Mutating a nanobody against an actinomycete deaminase

A glutamate on one helix of the target, a 2-iminobutanoate/2-iminopropanoate deaminase from Actinomycetes, draws both packing contacts and hydrogen bonds from the starting binder, a 119-residue nanobody (VHH). Every structure and binding verdict here comes from computation, not measurement.

Target: MAISGQIGLLDGRLVDGGAAEQTEQALANLLSVLDASGLTTFDVVKVNIYLTTMGDYTAFNERYNAVFGTEPPARTCVAVHELPFGALVELEAWARRR

Starting nanobody: EVQLVESGGGVVQPGGSLRLSCAASGFTISRALMSWVRQAPGKGPEWVSSIFGSGSVTLYADSVKGRFTISRDNSKNTLYLQMNSLRPEDTALYYCAKEWFYGSRGGYSSQGTLVTVSS

Structure prediction before any mutation:
Amino acid sequence: MAISGQIGLLDGRLVDGGAAEQTEQALANLLSVLDASGLTTFDVVKVNIYLTTMGDYTAFNERYNAVFGTEPPARTCVAVHELPFGALVELEAWARRR
Amino acid sequence: EVQLVESGGGVVQPGGSLRLSCAASGFTISRALMSWVRQAPGKGPEWVSSIFGSGSVTLYADSVKGRFTISRDNSKNTLYLQMNSLRPEDTALYYCAKEWFYGSRGGYSSQGTLVTVSS
Repeated sequence: MAISGQIGLLDGRLVDGGAAEQTEQALANLLSVLDASGLTTFDVVKVNIYLTTMGDYTAFNERYNAVFGTEPPARTCVAVHELPFGALVELEAWARRR
Repeated sequence: EVQLVESGGGVVQPGGSLRLSCAASGFTISRALMSWVRQAPGKGPEWVSSIFGSGSVTLYADSVKGRFTISRDNSKNTLYLQMNSLRPEDTALYYCAKEWFYGSRGGYSSQGTLVTVSS
């Protein structure tokens, strides 16, 4: 199952703050999609991470590992020029079905 | 050593309220993802709620949205679950956990706190 890219939107707006706050919200949005599909983080096999700067990597990675640090999926993290809505972080995931 | 100690469970009538506490030691809860998980008799563990390290991002299972509120007191290194409008199906042993936990067996504190909702 491919899961659409998640950014730090809440009620149609990017959350206030920077990469730390946007990462937490993007992770929460991803977890909500997994829960709605009857899946867990252990069903995730790949995550692609898009940052607008690698200067945000540490803030991103600390929060990411609180969710995926145990038995992590395969991961790619790259910097991109822009993301939708001016987001600083986007997460794209693939999960196996149960 | 990481330790998590739950308290605040008890017997309440349907529609009642309880507040669960989880005292943490060996780590700082404000730097962790913290979760509540419950296990009803004869069932597997069910994720209930989580709070991210910032304290501003929270998640709830659909079965508890609007009735339960996760929170914490960083000065006491303590996680809370305020449970309102309790139903018989909320009867379970409640555990707190460090990090996201779903589907994993036995990864919590050794005790939990029992909540029984019955007439």

Numbering runs sequentially along each chain, not by an antibody scheme, and that glutamate is target E24. All mutations are in the binder. Each mutant is made from and compared with the parent, the best design so far.

1. Is V57L/L59Y/Y102F a gain or a loss for binding? Prediction: Seemingly a large loss. In the parent, V57 rests against target E24, L59 against target A28 and L31, and Y102 against target T40. The mutant cannot be placed reliably, so no contact singles out a culprit.

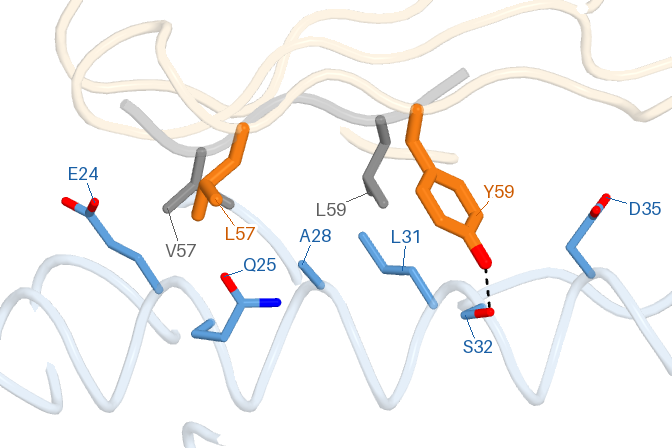
L59Y and V57L near target E24, A28 and L31, with old side chains gray, new ones orange and target residues blue. These views use one predicted model apiece and draw its polar contacts as dashes; only those that persist from model to model count as bonds in the text.

2. How does F52M/L59I/Y102N affect the bound state? Prediction: It is destabilised. Binder F52 lies against target E24, L27, A28 and V67, a mostly nonpolar patch. Flexible methionine may fill it less well than a ring, but the mutant's position is uncertain and two other contacting residues change too.

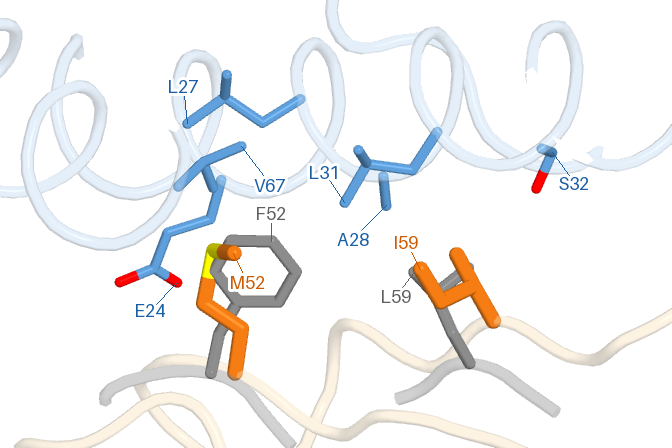
F52M and L59I near target L27, A28, L31 and V67.

3. How does L33Y/F52T change affinity? Prediction: It probably lowers it sharply. Binder L33 only grazes target A66 and V67. Tyrosine may crowd that spot, while threonine is probably too short to replace the F52 ring. No dependable pose emerges to test either idea.

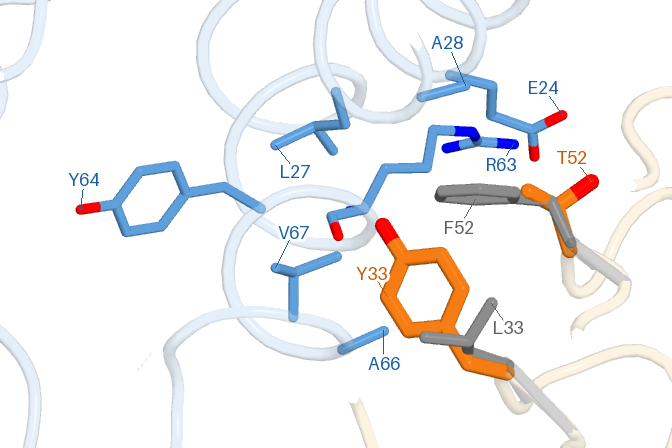
F52T and L33Y laid onto the parent's pose, near target L27, A66 and V67.

4. Does W100K reduce affinity? Prediction: Yes, it reduces it. Binder W100 leans on target L31 and T41, whereas the lysine mutant finds no convincing placement. Losing the ring's broad packing surface is a plausible cause.

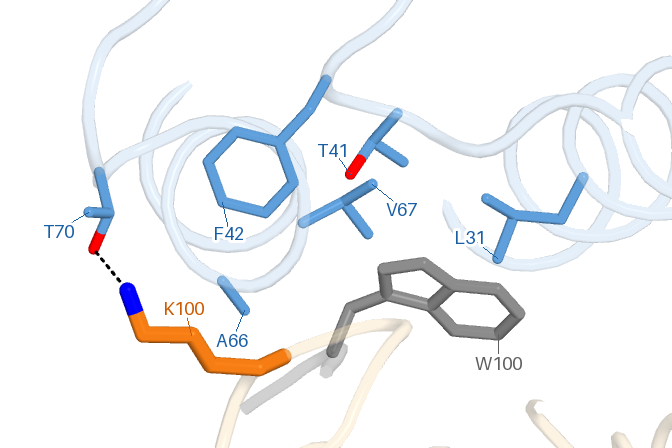
W100K near target L31, T41 and F42.

5. Does binding get worse or better with L33I/W100S? Prediction: Worse, most likely. Small serine probably cannot cover target L31 and T41 as tryptophan does. The new contacts are unresolved, however, and L33I may share the blame.

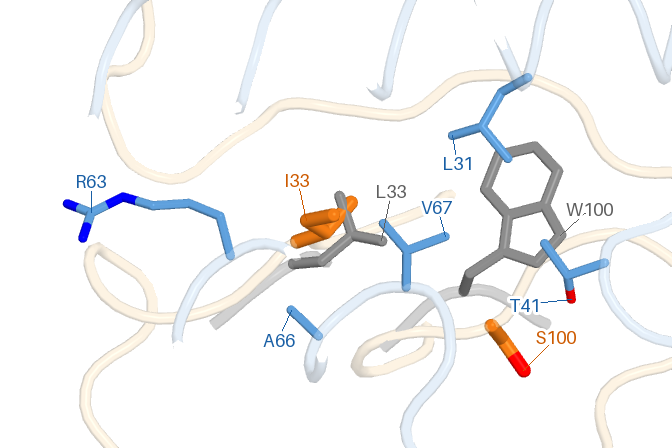
L33I and W100S near target L31, T41, A66 and V67.

6. Could F52M/G53K/E99D give a tighter hold? Prediction: No, a much looser one. Binder G53 skims target E24, and binder E99 skims target A66 and T70. Removing the F52 ring while adding a long side chain next door may spoil the fit, though the modelled complex is too uncertain to say.

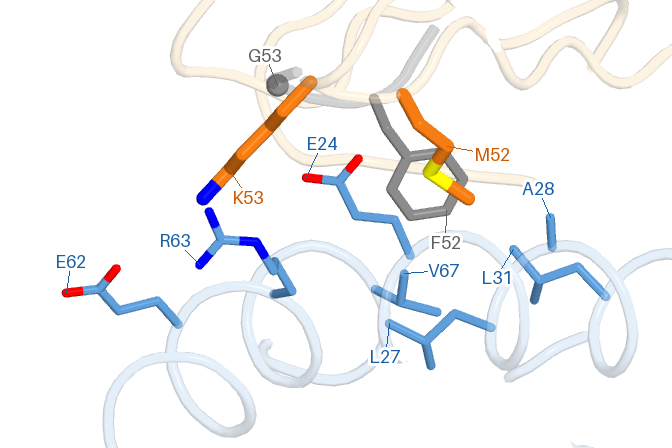
F52M and G53K near target E24, L27, R63 and V67.

7. Does V57F/Y102L count as a gain or a loss for binding? Prediction: Apparently a heavy loss. Phenylalanine may be too bulky where valine meets target E24, and leucine replaces the tyrosine touching target T40. Without a trustworthy pose, neither effect can be traced.

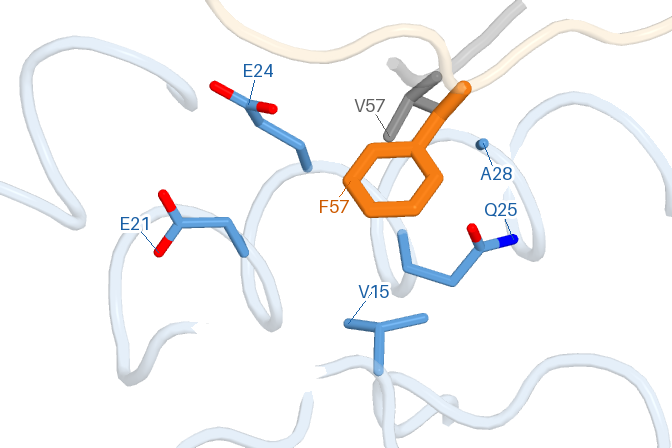
V57F near target E21, E24 and Q25.

8. What does R31I/S56I/W100R do to the bound state? Prediction: It is greatly stabilised, and this mutant becomes the parent. Binder R100 keeps the packing on target L31 and adds a salt bridge to target D35, while binder E99 gains a hydrogen bond to target T70. Binder positions 31 and 56 start without steady contacts, and only I31 comes to brush target A66. Arginine thus seems the likeliest contributor, though it is not tested alone. Since W100K loses, its reach and forked tip may matter beyond charge.

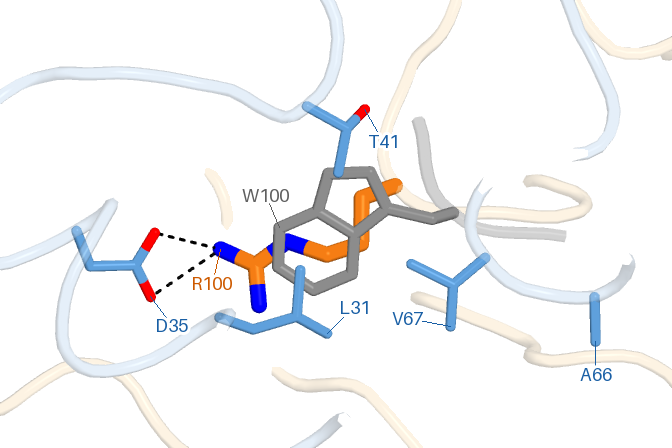
W100R near target L31, D35 and T41.

9. What happens to affinity with I29F? Prediction: It probably rises, and F29 is carried forward. Neither side chain makes steady contact with the target, so the contacts do not explain the gain. Better packing within the nanobody is one possibility.

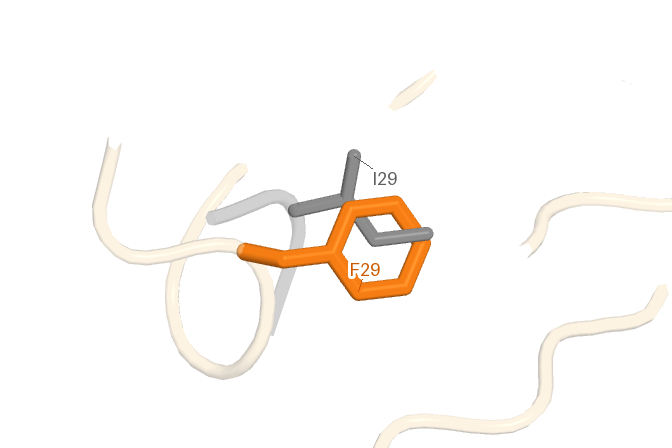
I29F, with no target residue close enough to be drawn.

10. Does F52H/V57N/L59Q lower affinity? Prediction: Yes, severely. Three nonpolar side chains covering target E24, L27, A28, L31 and V67 turn polar, and no credible pose remains. Burying polar groups costs them their water, which this surface probably cannot repay.

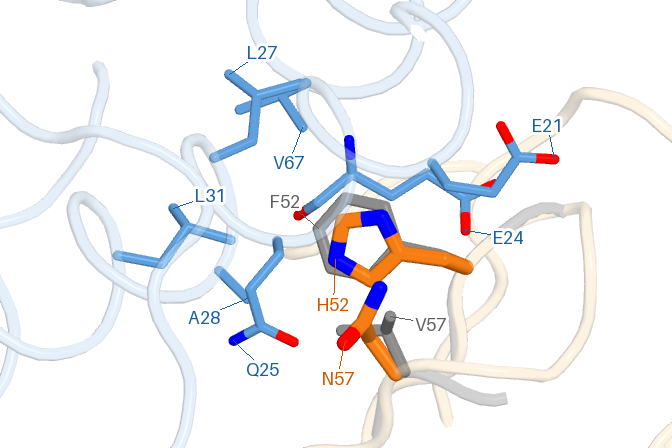
F52H and V57N laid onto the parent's pose, near target E24, A28 and V67.

11. Is binding better or worse with S54Y/Y102T? Prediction: Much worse, most likely. Binder S54 hydrogen-bonds to target E24, whereas Y54 packs against target A20 and E21 and bonds to target R63. Binder Y102 covers target T40, T41 and F42, but T102 scarcely reaches T40. The salt bridge from binder R105 to target E71 also goes. The new contacts apparently fall short of the old.

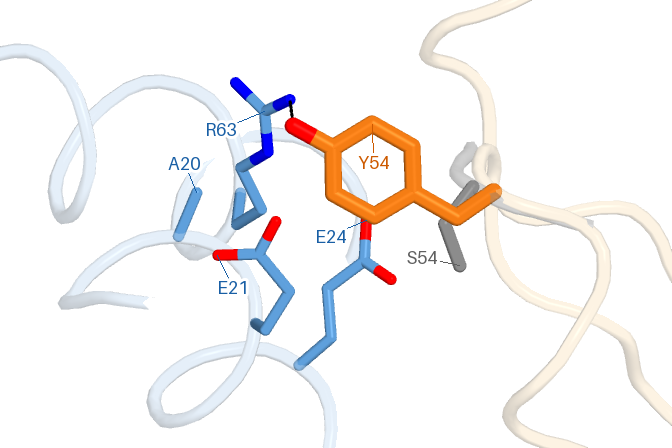
S54Y near target A20, E21, E24 and R63.

12. Could V57I/Y102L tighten the binder's hold? Prediction: Yes, it tightens, and both mutations join the parent. Binder I57 keeps target E24 and extends to target Q25. L102 gives up the tyrosine's contacts, but binder F101 now meets target F42, and binder E99 packs against target G69 and bonds to the backbone of target T70. Mutant 7 also carries Y102L, hinting that isoleucine fits position 57 better than phenylalanine, although the parents differ.

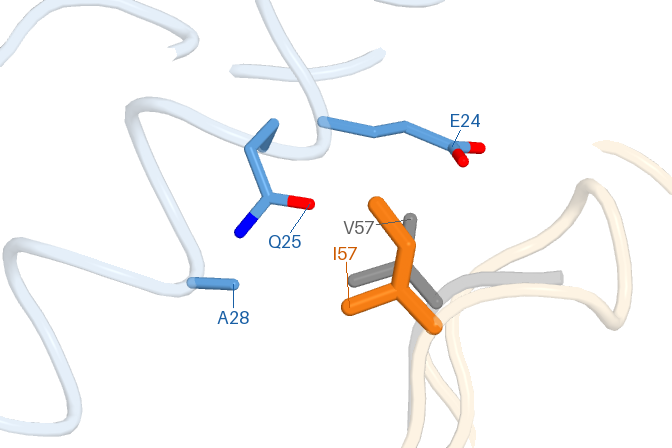
V57I near target E24, Q25 and A28.

13. Does binding gain or lose from G53Q/L59D/R100Y? Prediction: It seems to lose heavily. The parent's G53 makes a backbone hydrogen bond to target E24, which glutamine may disturb. L59D puts a charge where leucine meets target A28 and L31, and R100Y removes the charge paired with target D35. How the mutant would sit is unclear.

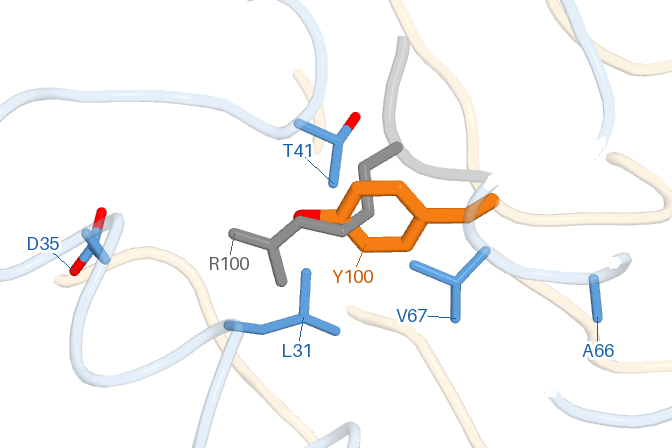
R100Y near target L31, D35 and T41.

14. How does the bound state respond to I31K/F52Y/R105Y? Prediction: It is strongly destabilised. Binder I31 lightly touches target E62 and A66, while binder R105 lies on target F42 and pairs with target E71. Losing that charge, or adding a hydroxyl to the F52 ring, could be costly, but no reliable pose separates the effects.

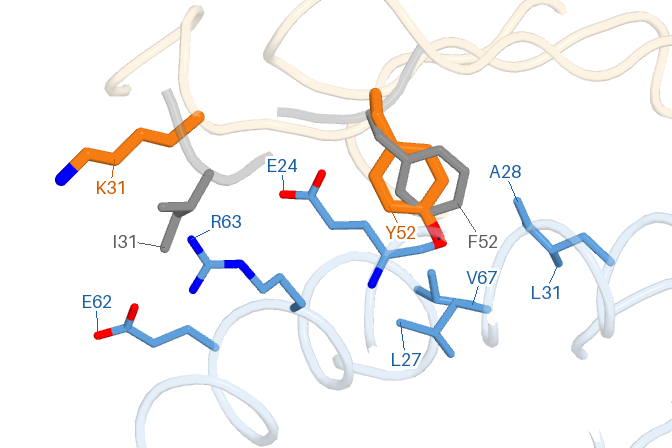
F52Y and I31K near target E24, L27, E62 and V67.

15. Which way does I31K/R100Y/G106K move affinity? Prediction: Probably far down. Binder K31 and K106 turn glancing contacts into salt bridges with target E62 and E71 respectively. Yet Y100 loses target L31 and D35, which binder F101 and L102 now touch. Binder L33 also loses its packing on target A66, and binder E99 its hold on target G69 and the T70 backbone. The added bridges apparently do not compensate.

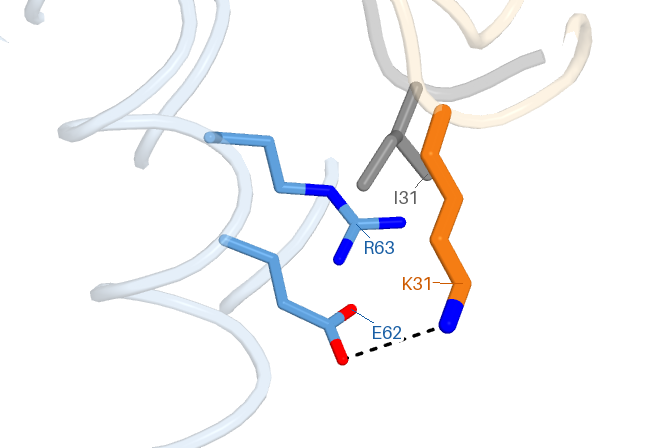
I31K near target E62 and R63.

16. Does I56Q/I57T/R105P weaken affinity? Prediction: Yes, greatly. Binder Q56 newly reaches target E21 and the backbone of target D16, and T57 retains target E24 and Q25. P105, however, loses target F42 and E71, and binder E99 and F101 shed contacts too. Proline may both break the salt bridge and distort the loop.

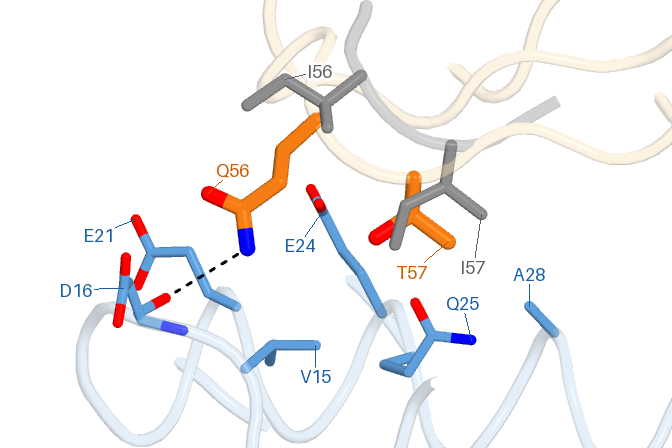
I57T and I56Q near target D16, E21, E24 and Q25.

17. Does binding improve or worsen with I31T/R100Y? Prediction: Most likely it worsens sharply. Binder T31 grazes target E62 and A66 just as isoleucine does, whereas Y100 again lets go of target L31 and D35. Nearby contacts shift much as in mutant 15, making R100Y the likely, though unisolated, cause.

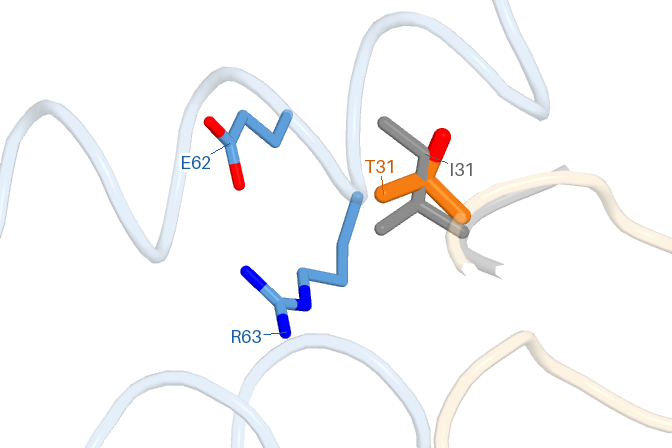
I31T near target E62 and R63.

18. Might R105Y give a firmer hold? Prediction: No, a far looser one. Arginine packs against target F42 and bridges to target E71, while tyrosine merely brushes target T70, and binder F101 loses its own packing there. This single mutation isolates position 105, which appears to need a long, positively charged side chain.

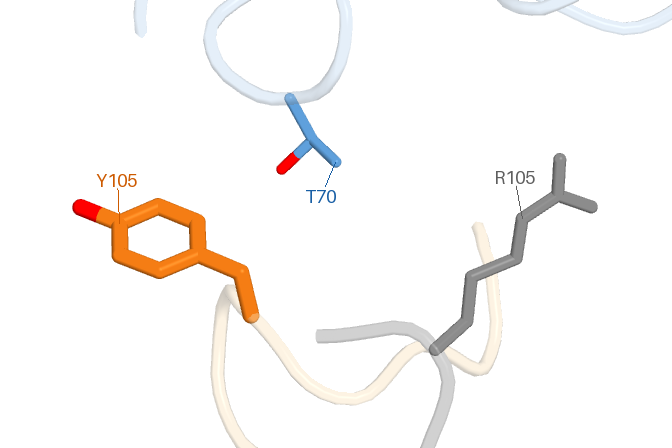
R105Y near target T70, with the parent laid onto the mutant's pose.

The best design is mutant 12, which carries I29F/R31I/S56I/V57I/W100R/Y102L. Its interface is confidently modelled, and it is predicted to bind far better than the start.

Final nanobody: EVQLVESGGGVVQPGGSLRLSCAASGFTFSIALMSWVRQAPGKGPEWVSSIFGSGIITLYADSVKGRFTISRDNSKNTLYLQMNSLRPEDTALYYCAKERFLGSRGGYSSQGTLVTVSS

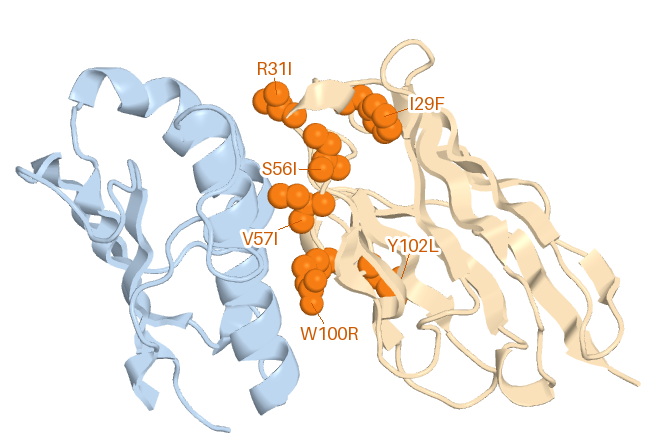
The final complex, with the target pale blue, the binder pale orange and side chains that differ from the start as orange spheres.

The predictions favor a nonpolar face flanked by polar anchors. Binder F52, I57 and L59 cover the target helix from E24 to L31, with F52 also reaching target V67 and binder L33 meeting target A66. Small G53 and S54 in the binder hydrogen-bond to target E24. Binder R100 and R105 combine packing with salt bridges to target D35 and E71, while binder E99 bonds to target T70 and binder F101 rests on target F42. Phenylalanine is favored at binder position 29 despite making no steady contact, and position 102 need not be aromatic.

The predictions disfavor lysine at binder position 100 and tyrosine at 105. On the weaker evidence of combined mutations, they also argue against replacing F52 or L59, enlarging G53 or S54, and placing phenylalanine at 57 or tyrosine at 100.